# Substitutions in a minibinder against a Bdellovibrionales response regulatory protein

The target was the response regulatory domain-containing protein of Bdellovibrionales bacterium GWA2_49_15.

Target sequence: MAKLLFIDDDPDVHNLYGSFLRRRLHCQNISKYNRNSVTACENGPQAMALLKENPNFDLIVCDYCIPLKNGGDVWKYVRAHNPEIPFVLFTSQSLEELPEFDASFHGAGNVWLKKPAPPEKLLQIINSLLSEKTTSIFMS

Starting binder sequence: MSKKSIRRRLKRIKRMLKHLSGATARHVRTILRYVGRYAEAGEMPEEKLDDFIDYIFEIIEEDLKKQ

Structure prediction before any mutation:
């Protein structure tokens, strides 16, 4: 079962990408007894609370421009507390404008995906990252 | 591929909305609104727009099969 945390304050993003991922990840049936889940949240503090309560998320998709604490603050929290969780920065901002996402982001198997992106592109990235995580565990 | 092909497919989508279930029609309108915001900002390349349109047709086909 893949547990995704999707952090974005735009309800249209959750409607579009969240619905797509729930449909497509479920249809792929990664495990016959597991249900893939997409947990939606809309701000940085909410995301941090969810990560603290449920440290077993398999992947994070996070926008940069979210209320209260931005995607950079979420990234710093993940790096400090859950560094094994792949992080997808899904934002309309260019990565070069976001100093929080330095060499430590690039060297850890994280991905920047610039909005807008077709939902299939996001799915391909998520599947690749989830596959690499599984392969790394078994091969090491 | 071409601007003419994109316009033709969008026109077809708009004609099909009246044949969809209410939930599916709302979902398609959400996608169109999202895509439109980026297109108005000049941030929607034609190849990306084609991919969004492909997804919309997938949703429409699934809805029509259920009817």
């Amino acid at each position: 079962m893949a547990k995704l945390l999707f952090i974005d304050d735009d309800p249209d993003v959750h409607n579009l990408y969240g619905s797509f991922l729930r449909r497509r990840l479920h249809c792929q049936n990664i495990s016959k007894y597991n249900r893939n889940s997409v947990t939606a949240c809309e701000n940085g503090p909410q995301a941090m609370a969810l990560l603290k309560e449920n440290p077993n998320f398999d992947l994070i998709v996070c926008d940069y421009c979210i209320p209260l604490k931005n995607g950079g603050d979420v990234w710093k929290y993940v790096r400090a507390h859950n560094p094994e969780i792949p992080f997808v920065l899904f934002t309309s901002q260019s990565l070069e404008e976001l100093p929080e996402f330095d060499a430590s982001f690039h060297g850890a198997g994280n991905v920047w995906l610039k909005k807008p992106a077709p939902p299939e592109k996001l799915l391909q990235i998520i599947n690749s990252l989830l596959s690499e995580k599984t392969t790394s565990i078994f091969m090491s | 591929m071409s601007k003419k092909s994109i316009r033709r497919r969008l026109k077809r989508i708009k004609r099909m909305l009246k044949h969809l279930s209410g939930a599916t029609a709302r979902h398609v309108r959400t996608i169109l609104r999202y895509v439109g915001r980026y297109a108005e900002a000049g941030e929607m390349p034609e190849e990306k727009l084609d991919d969004f349109i492909d997804y919309i047709f997938e949703i429409i086909e699934e809805d029509l099969k259920k009817q």

All structures and binding effects described here were predicted from computer models of the interface, not measured.

## 1. H27I

His27, in the binder's second helix, hydrogen-bonded to target Asn15. Replacing it with isoleucine was predicted to be very helpful, and the variant became the parent, the design on which further substitutions were made. Ile27 only grazed target Ser19 and Arg23. The hydrogen bond was evidently dispensable, but such sparse contacts did not explain the gain.

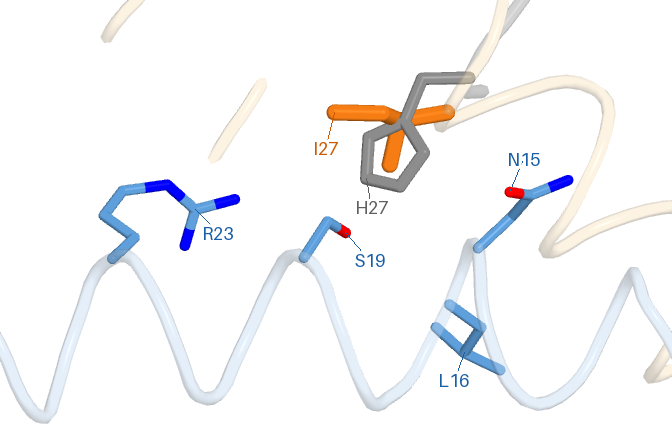
Binder substitution H27I, with the old side chain in gray, the new one in orange, and target Asn15, Leu16, Ser19 and Arg23 in blue. In every panel, a dashed line is a polar contact in that particular model; the text follows the consensus of the predictions, so the two can differ.

## 2. E43D, D51E, Y55W and E58K

The binder's loop residue Glu43 brushed target Pro116. In its third helix, Asp51 lay against target Pro118, Tyr55 met Phe20 and Pro119 and hydrogen-bonded to Arg23, and Glu58 formed a salt bridge with Arg24. The combined predicted effect was strongly negative, leaving the parent in place. No reliable binding mode emerged. Lysine facing an arginine, or the bulk of tryptophan, may have been responsible.

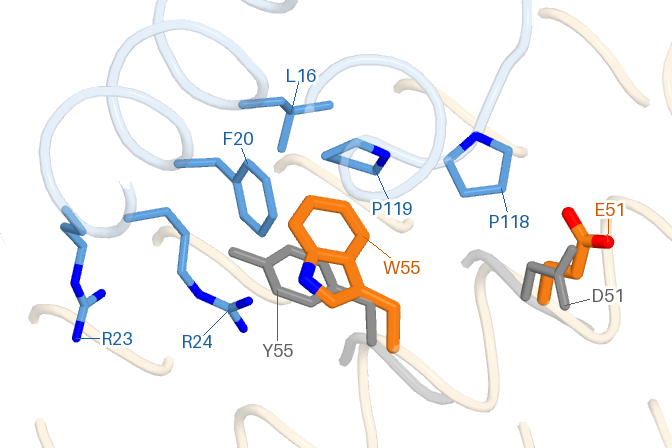
Y55W and D51E near target Phe20, Arg23, Pro118 and Pro119.

## 3. R37Y and Y38W

In the binder's second helix, Arg37 formed salt bridges with target Asp10 and Asp12, while Tyr38 rested on target Lys115 and Pro116. The pair of substitutions was predicted to be very harmful and was discarded. The variant could not be placed with confidence. Tyrosine lacks the charge to complement two aspartates, although tryptophan may also have crowded the target loop.

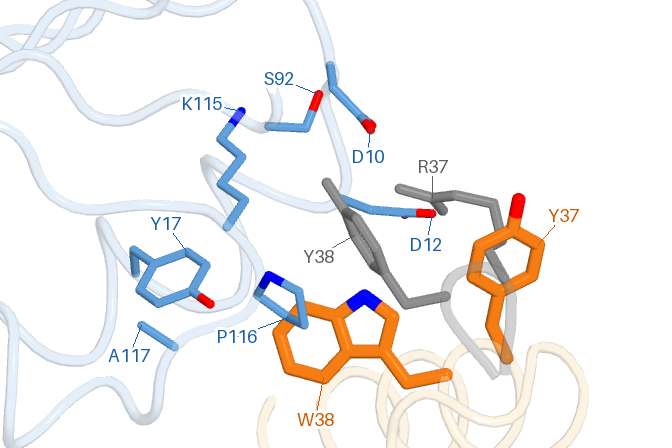
Y38W and R37Y near target Asp10, Asp12, Lys115 and Pro116.

## 4. K48E

Binder Lys48, in the third helix, touched target Pro116 and hydrogen-bonded to its backbone. Reversing its charge was predicted to be harmless but no improvement, so the parent stayed. Glu48 lay against target Pro118 instead, and binder Tyr34 lost contact with target Val13. Neither the positive charge nor the hydrogen bond appeared essential.

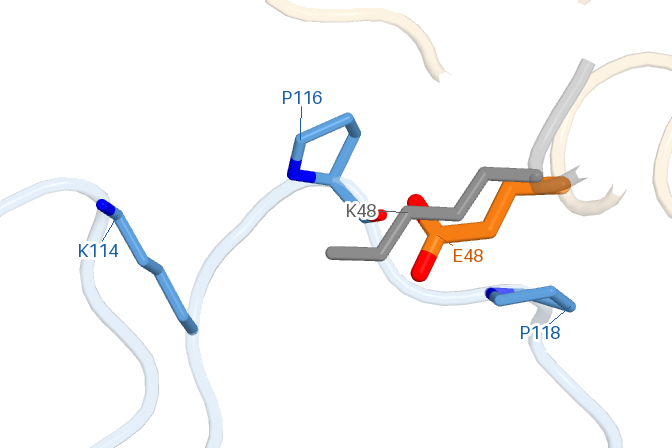
K48E beside target Lys114, Pro116 and Pro118.

## 5. F52V

Phe52, in the binder's third helix, covered the target's Pro116, Ala117, Pro118 and Pro119. Valine had a strongly negative predicted effect and was not retained. No dependable pose was found, probably because the short side chain could not span the nonpolar surface that the ring had buried.

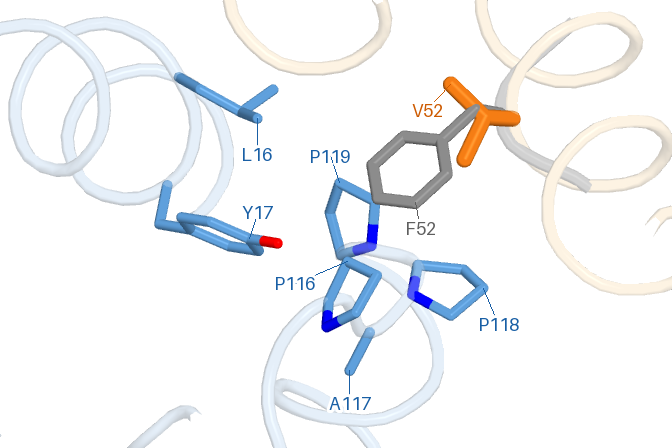
F52V, laid onto the parent's pose, with target Leu16, Tyr17 and Pro116 to Pro119.

## 6. Y55E

Binder Tyr55 lay against target Phe20 and Pro119 and hydrogen-bonded to Arg23. Glutamate here was predicted to be very harmful, and the parent was kept. The modelled complex became uncertain. Despite the nearby target arginines, a carboxylate was probably a poor replacement for a ring on a hydrophobic patch.

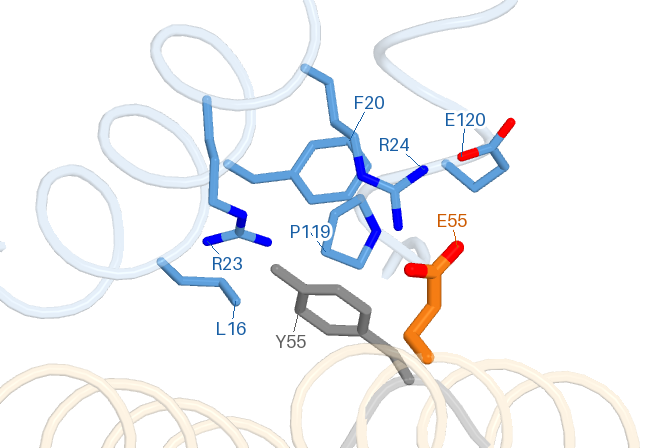
Y55E among target Phe20, Arg23, Arg24 and Pro119.

## 7. I31V, E43V, D51L and Y55V

Binder Ile31, in the second helix, touched target Leu16. Glu43 and Asp51 bordered target Pro116 and Pro118, respectively, and Tyr55 met target Phe20, Arg23 and Pro119. The predicted effect was strongly negative, and all four substitutions were dropped. No trustworthy pose remained. Loss of the Tyr55 ring was a plausible cause, though it was not isolated.

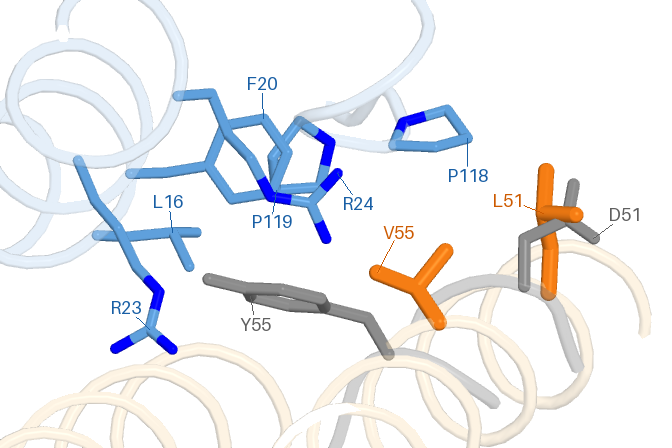
Y55V and D51L near target Phe20, Arg23, Pro118 and Pro119.

## 8. I27Y and Y55V

Binder Ile27 skimmed target Ser19 and Arg23, while Tyr55 engaged target Phe20, Arg23 and Pro119. This variant was predicted to be harmful and was set aside. Tyr27 packed against target Leu16 and hydrogen-bonded to its backbone, but Val55 reached only Pro119, and binder Glu58 came close to the like-charged target Glu120. The new contacts apparently failed to offset those of the lost ring.

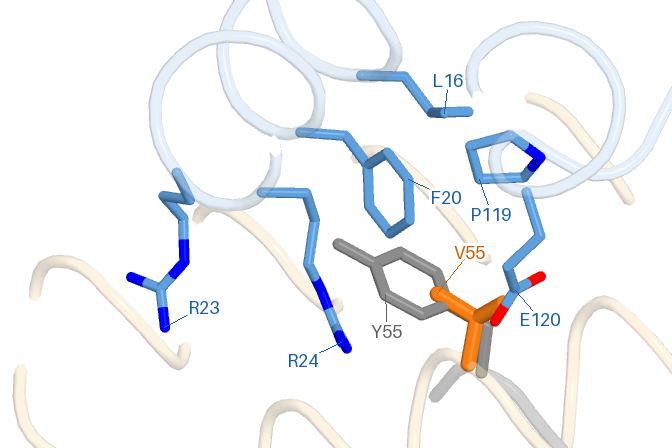
Y55V with target Phe20, Arg23, Pro119 and Glu120.

## 9. Y34F and E58Q

Tyr34, in the binder's second helix, contacted target Val13, Leu16, Tyr17 and Pro116 and hydrogen-bonded to Tyr17. Binder Glu58 paired with target Arg24. Together the substitutions had a negative predicted effect, so the parent stood. Phe34 lost the hydrogen bond and the Val13 contact, and Gln58 scarcely reached Arg24. Either the missing hydroxyl or the missing charge could have accounted for the decline.

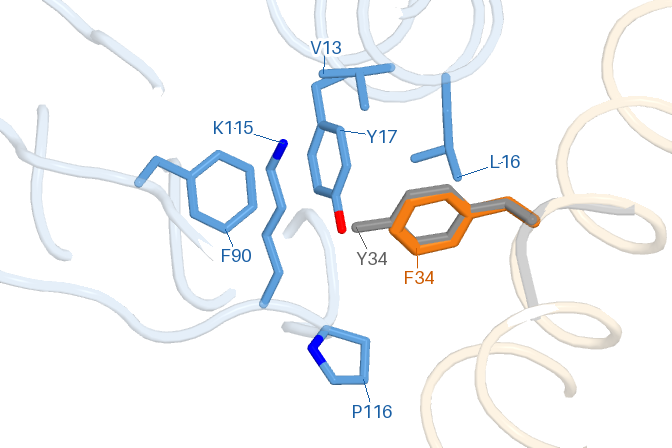
Y34F among target Val13, Leu16, Tyr17 and Pro116.

## 10. T30S and F52Y

Binder Thr30, in the second helix, touched target Asp12, and Phe52 covered the target loop from Pro116 to Pro119. The pair was predicted to be helpful and gave a new parent. Ser30 hydrogen-bonded to target Asp12 and Asn15. Tyr52 packed against target Leu16, Pro118 and Pro119 and hydrogen-bonded to Tyr17 and the Ala117 backbone. Binder Tyr55 also gained hydrogen bonds to target Ser19 and the Phe20 backbone. Adding polar anchors while preserving the ring probably helped, but neither substitution could be credited alone.

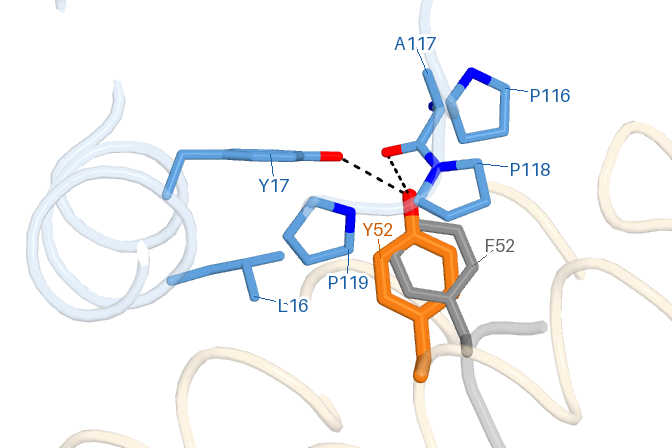
F52Y with target Leu16, Tyr17, Ala117, Pro118 and Pro119.

## 11. I59V and E62D

In the binder's third helix, Ile59 lay against target Arg23, and Glu62 formed a salt bridge with it. Shortening both had a positive predicted effect, and this variant became the parent. Val59 now only brushed Arg23, while Asp62 kept the salt bridge. The arginine may have fitted more comfortably, but the contacts offered no clear explanation.

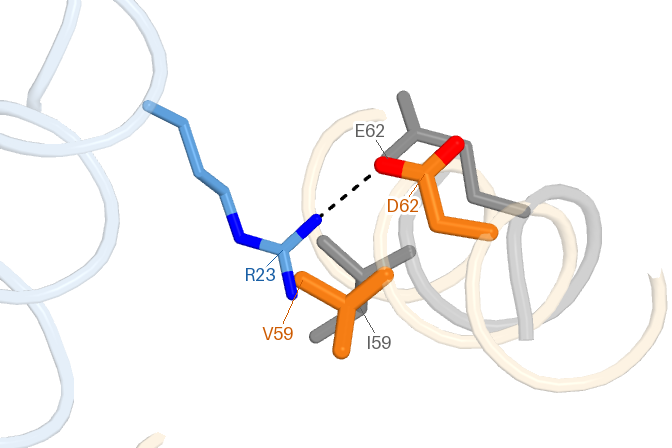
E62D and I59V beside target Arg23.

## 12. R12T and I31T

Arg12, in the binder's first helix, had no persistent target contact, and Ile31 touched target Leu16. The predicted effect was neutral, and the variant was not adopted. Thr12 remained uninvolved, Thr31 still met Leu16, and binder Arg26 gained contact with target Asn15. A smaller branched side chain seemed sufficient at position 31.

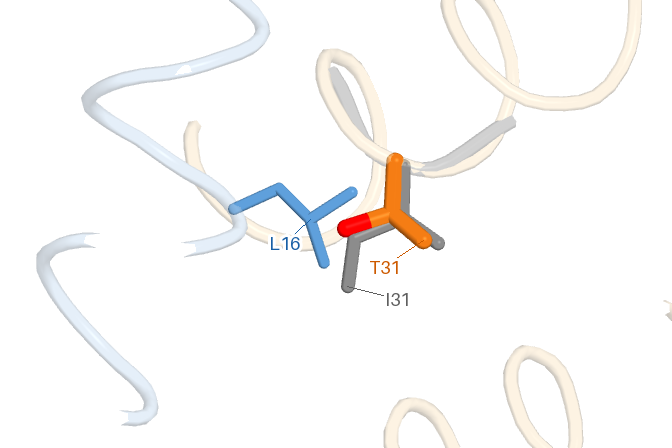
I31T against target Leu16.

## 13. T24A, I31T, D50L and D51P

Binder Thr24 (second helix) and Asp50 (third helix) made no lasting target contacts, whereas Ile31 touched target Leu16 and Asp51 touched target Pro118. The set was predicted to be helpful and was carried forward as the parent. Thr31 and Pro51 kept those partners, Ala24 and Leu50 stayed uninvolved, and binder Arg26 met target Asn15. Binder Lys48 lost its hydrogen bond to target Pro116, and both Lys48 and Tyr52 left target Pro118. These contacts did not explain the gain, though removing a charge beside the nonpolar Pro118 may have contributed.

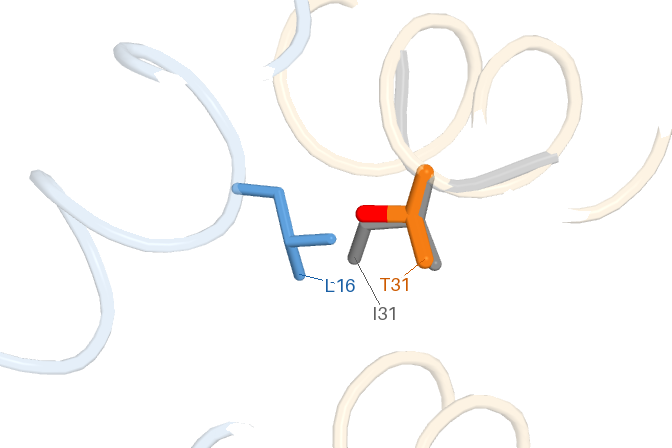
I31T next to target Leu16.

## 14. S30Y

Binder Ser30 sat against target Asp12 and Asn15 and hydrogen-bonded to both. Tyrosine was predicted to be very harmful and was rejected. Tyr30 touched those residues and target Pro11 but formed neither hydrogen bond. Binder Arg26 gained a hydrogen bond to target Asn15, and Tyr34 a contact with Asp12, yet these apparently did not compensate. The site seemed to suit a small polar side chain.

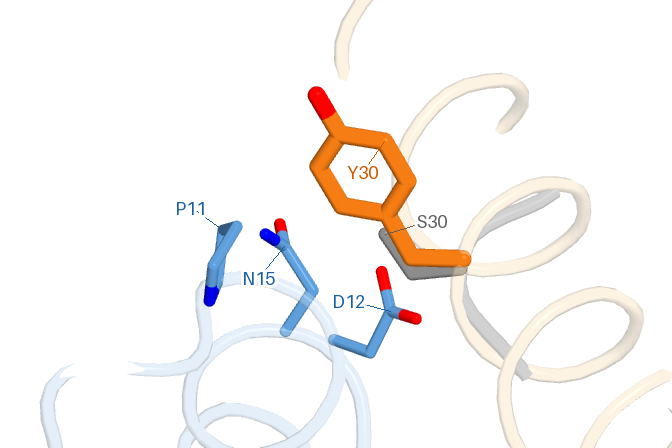
S30Y with target Pro11, Asp12 and Asn15.

## 15. I27K and Y38H

Binder Ile27 rested on target Ser19, and Tyr38 on target Lys115 and Pro116. A strongly negative effect was predicted, so the parent was retained. Both new residues kept the same partners. Elsewhere, binder Glu43 met target Pro116 and Arg26 left Asn15, while binder Tyr55 lost its packing on Arg23 and traded its backbone hydrogen bond from Phe20 to Asn15. The more polar side chains may have shifted the interface, although the contacts did not single out either.

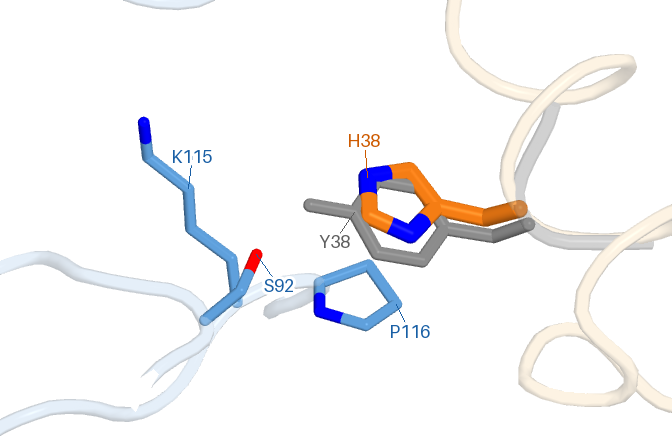
Y38H near target Ser92, Lys115 and Pro116.

## 16. M44I and D62R

The binder's loop residue Met44 touched target Pro116, and Asp62 formed a salt bridge with target Arg23. These substitutions were predicted to be harmful and were not kept. Ile44 preserved the proline contact, but Arg62 put a positive charge beside Arg23, and binder Tyr55 no longer packed against that arginine. Repulsion was the likelier cause.

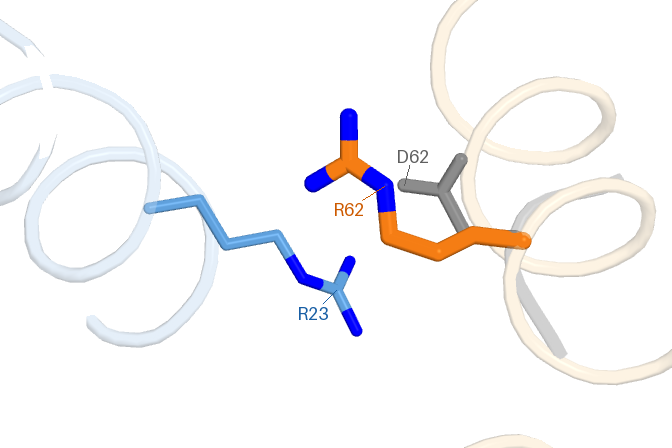
D62R facing target Arg23.

## 17. I27Y and Y52S

Binder Ile27 contacted target Ser19, while Tyr52 lay on target Leu16 and Pro119 and hydrogen-bonded to Tyr17 and the Ala117 backbone. The predicted effect was strongly negative, and the parent was unchanged. No credible binding arrangement was obtained. As with F52V, removal of the ring was the probable cause, though Tyr27 may have contributed.

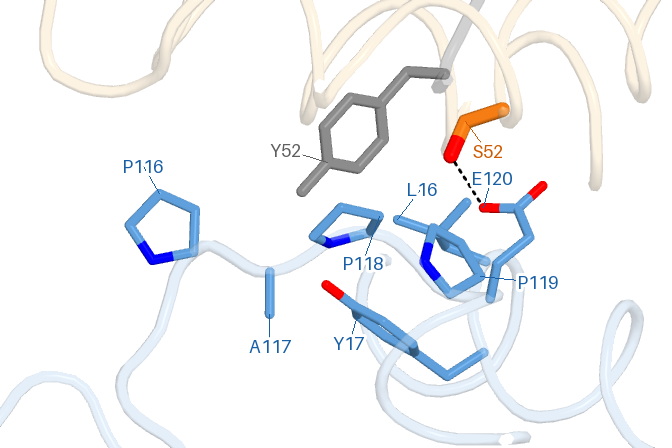
Y52S with target Leu16, Tyr17, Ala117 and Pro119.

## 18. M16L and T31I

Met16, in the binder's first helix, had no regular target contact, and Thr31 touched target Leu16. The pair was predicted to make little difference and was not adopted. The new leucine stayed out of the interface, Ile31 kept the target contact, and binder Arg26 lost target Asn15. The larger side chain at position 31 seemed to add little.

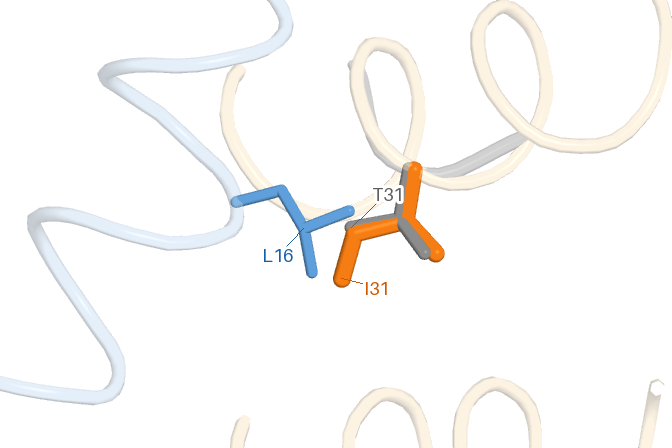
T31I beside target Leu16.

## 19. T31I and K66A

Binder Thr31 lay against target Leu16, while Lys66, at the end of the third helix, had no sustained target contact. The substitutions were predicted to be harmless but without benefit, and the parent remained. Ile31 again met Leu16 and Ala66 stayed uninvolved, suggesting that either branched residue served at position 31.

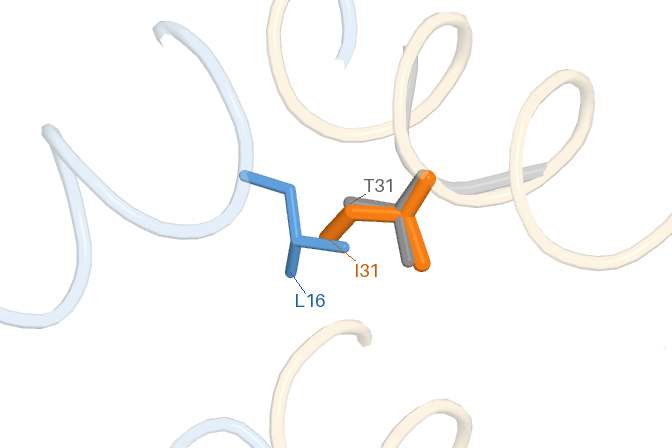
T31I and its neighbor, target Leu16.

## The resulting design and the target's preferences

The best design was variant 13, which carried T24A, H27I, T30S, I31T, D50L, D51P, F52Y, I59V and E62D. Its interface was modelled with confidence, and it was predicted to be far better than the starting design.

Final binder sequence: MSKKSIRRRLKRIKRMLKHLSGAAARIVRSTLRYVGRYAEAGEMPEEKLLPYIDYIFEVIEDDLKKQ

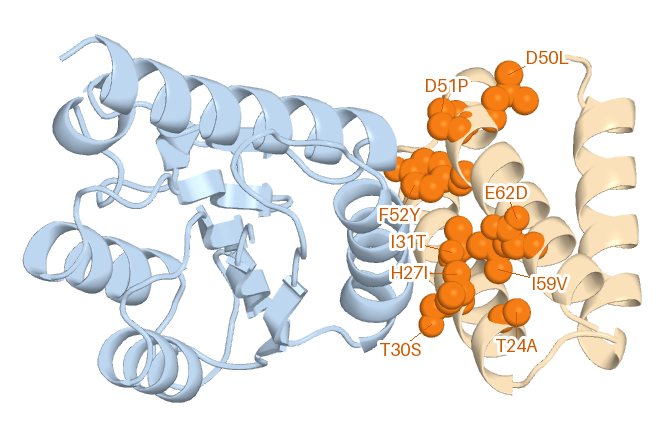
The final complex, with the target in pale blue, the binder in pale orange, and side chains that differ from the start as orange spheres.

The predictions favored an aromatic core on the target surface formed by Leu16, Tyr17, Phe20 and the proline-rich loop. Binder positions 52 and 55 gave the clearest evidence, and the best design had tyrosines at both, combining packing with hydrogen bonds. Tyr34 and Tyr38 completed this core, although they were changed only alongside other residues.

Around the core, the predictions favored complementary charges: binder Arg33 and Arg37 at the target's Asp10 and Asp12 patch, and acidic residues at binder positions 58 and 62 opposite target Arg24 and Arg23. Position 30 suited a small hydrogen-bonding residue, and position 27 favored isoleucine over histidine. Position 31 accepted threonine or isoleucine, and position 48 tolerated either charge. The changes to avoid, on these predictions, were loss of the ring at 52 or 55, a bulky ring at 30 and, less certainly, positive charges facing the target's arginines.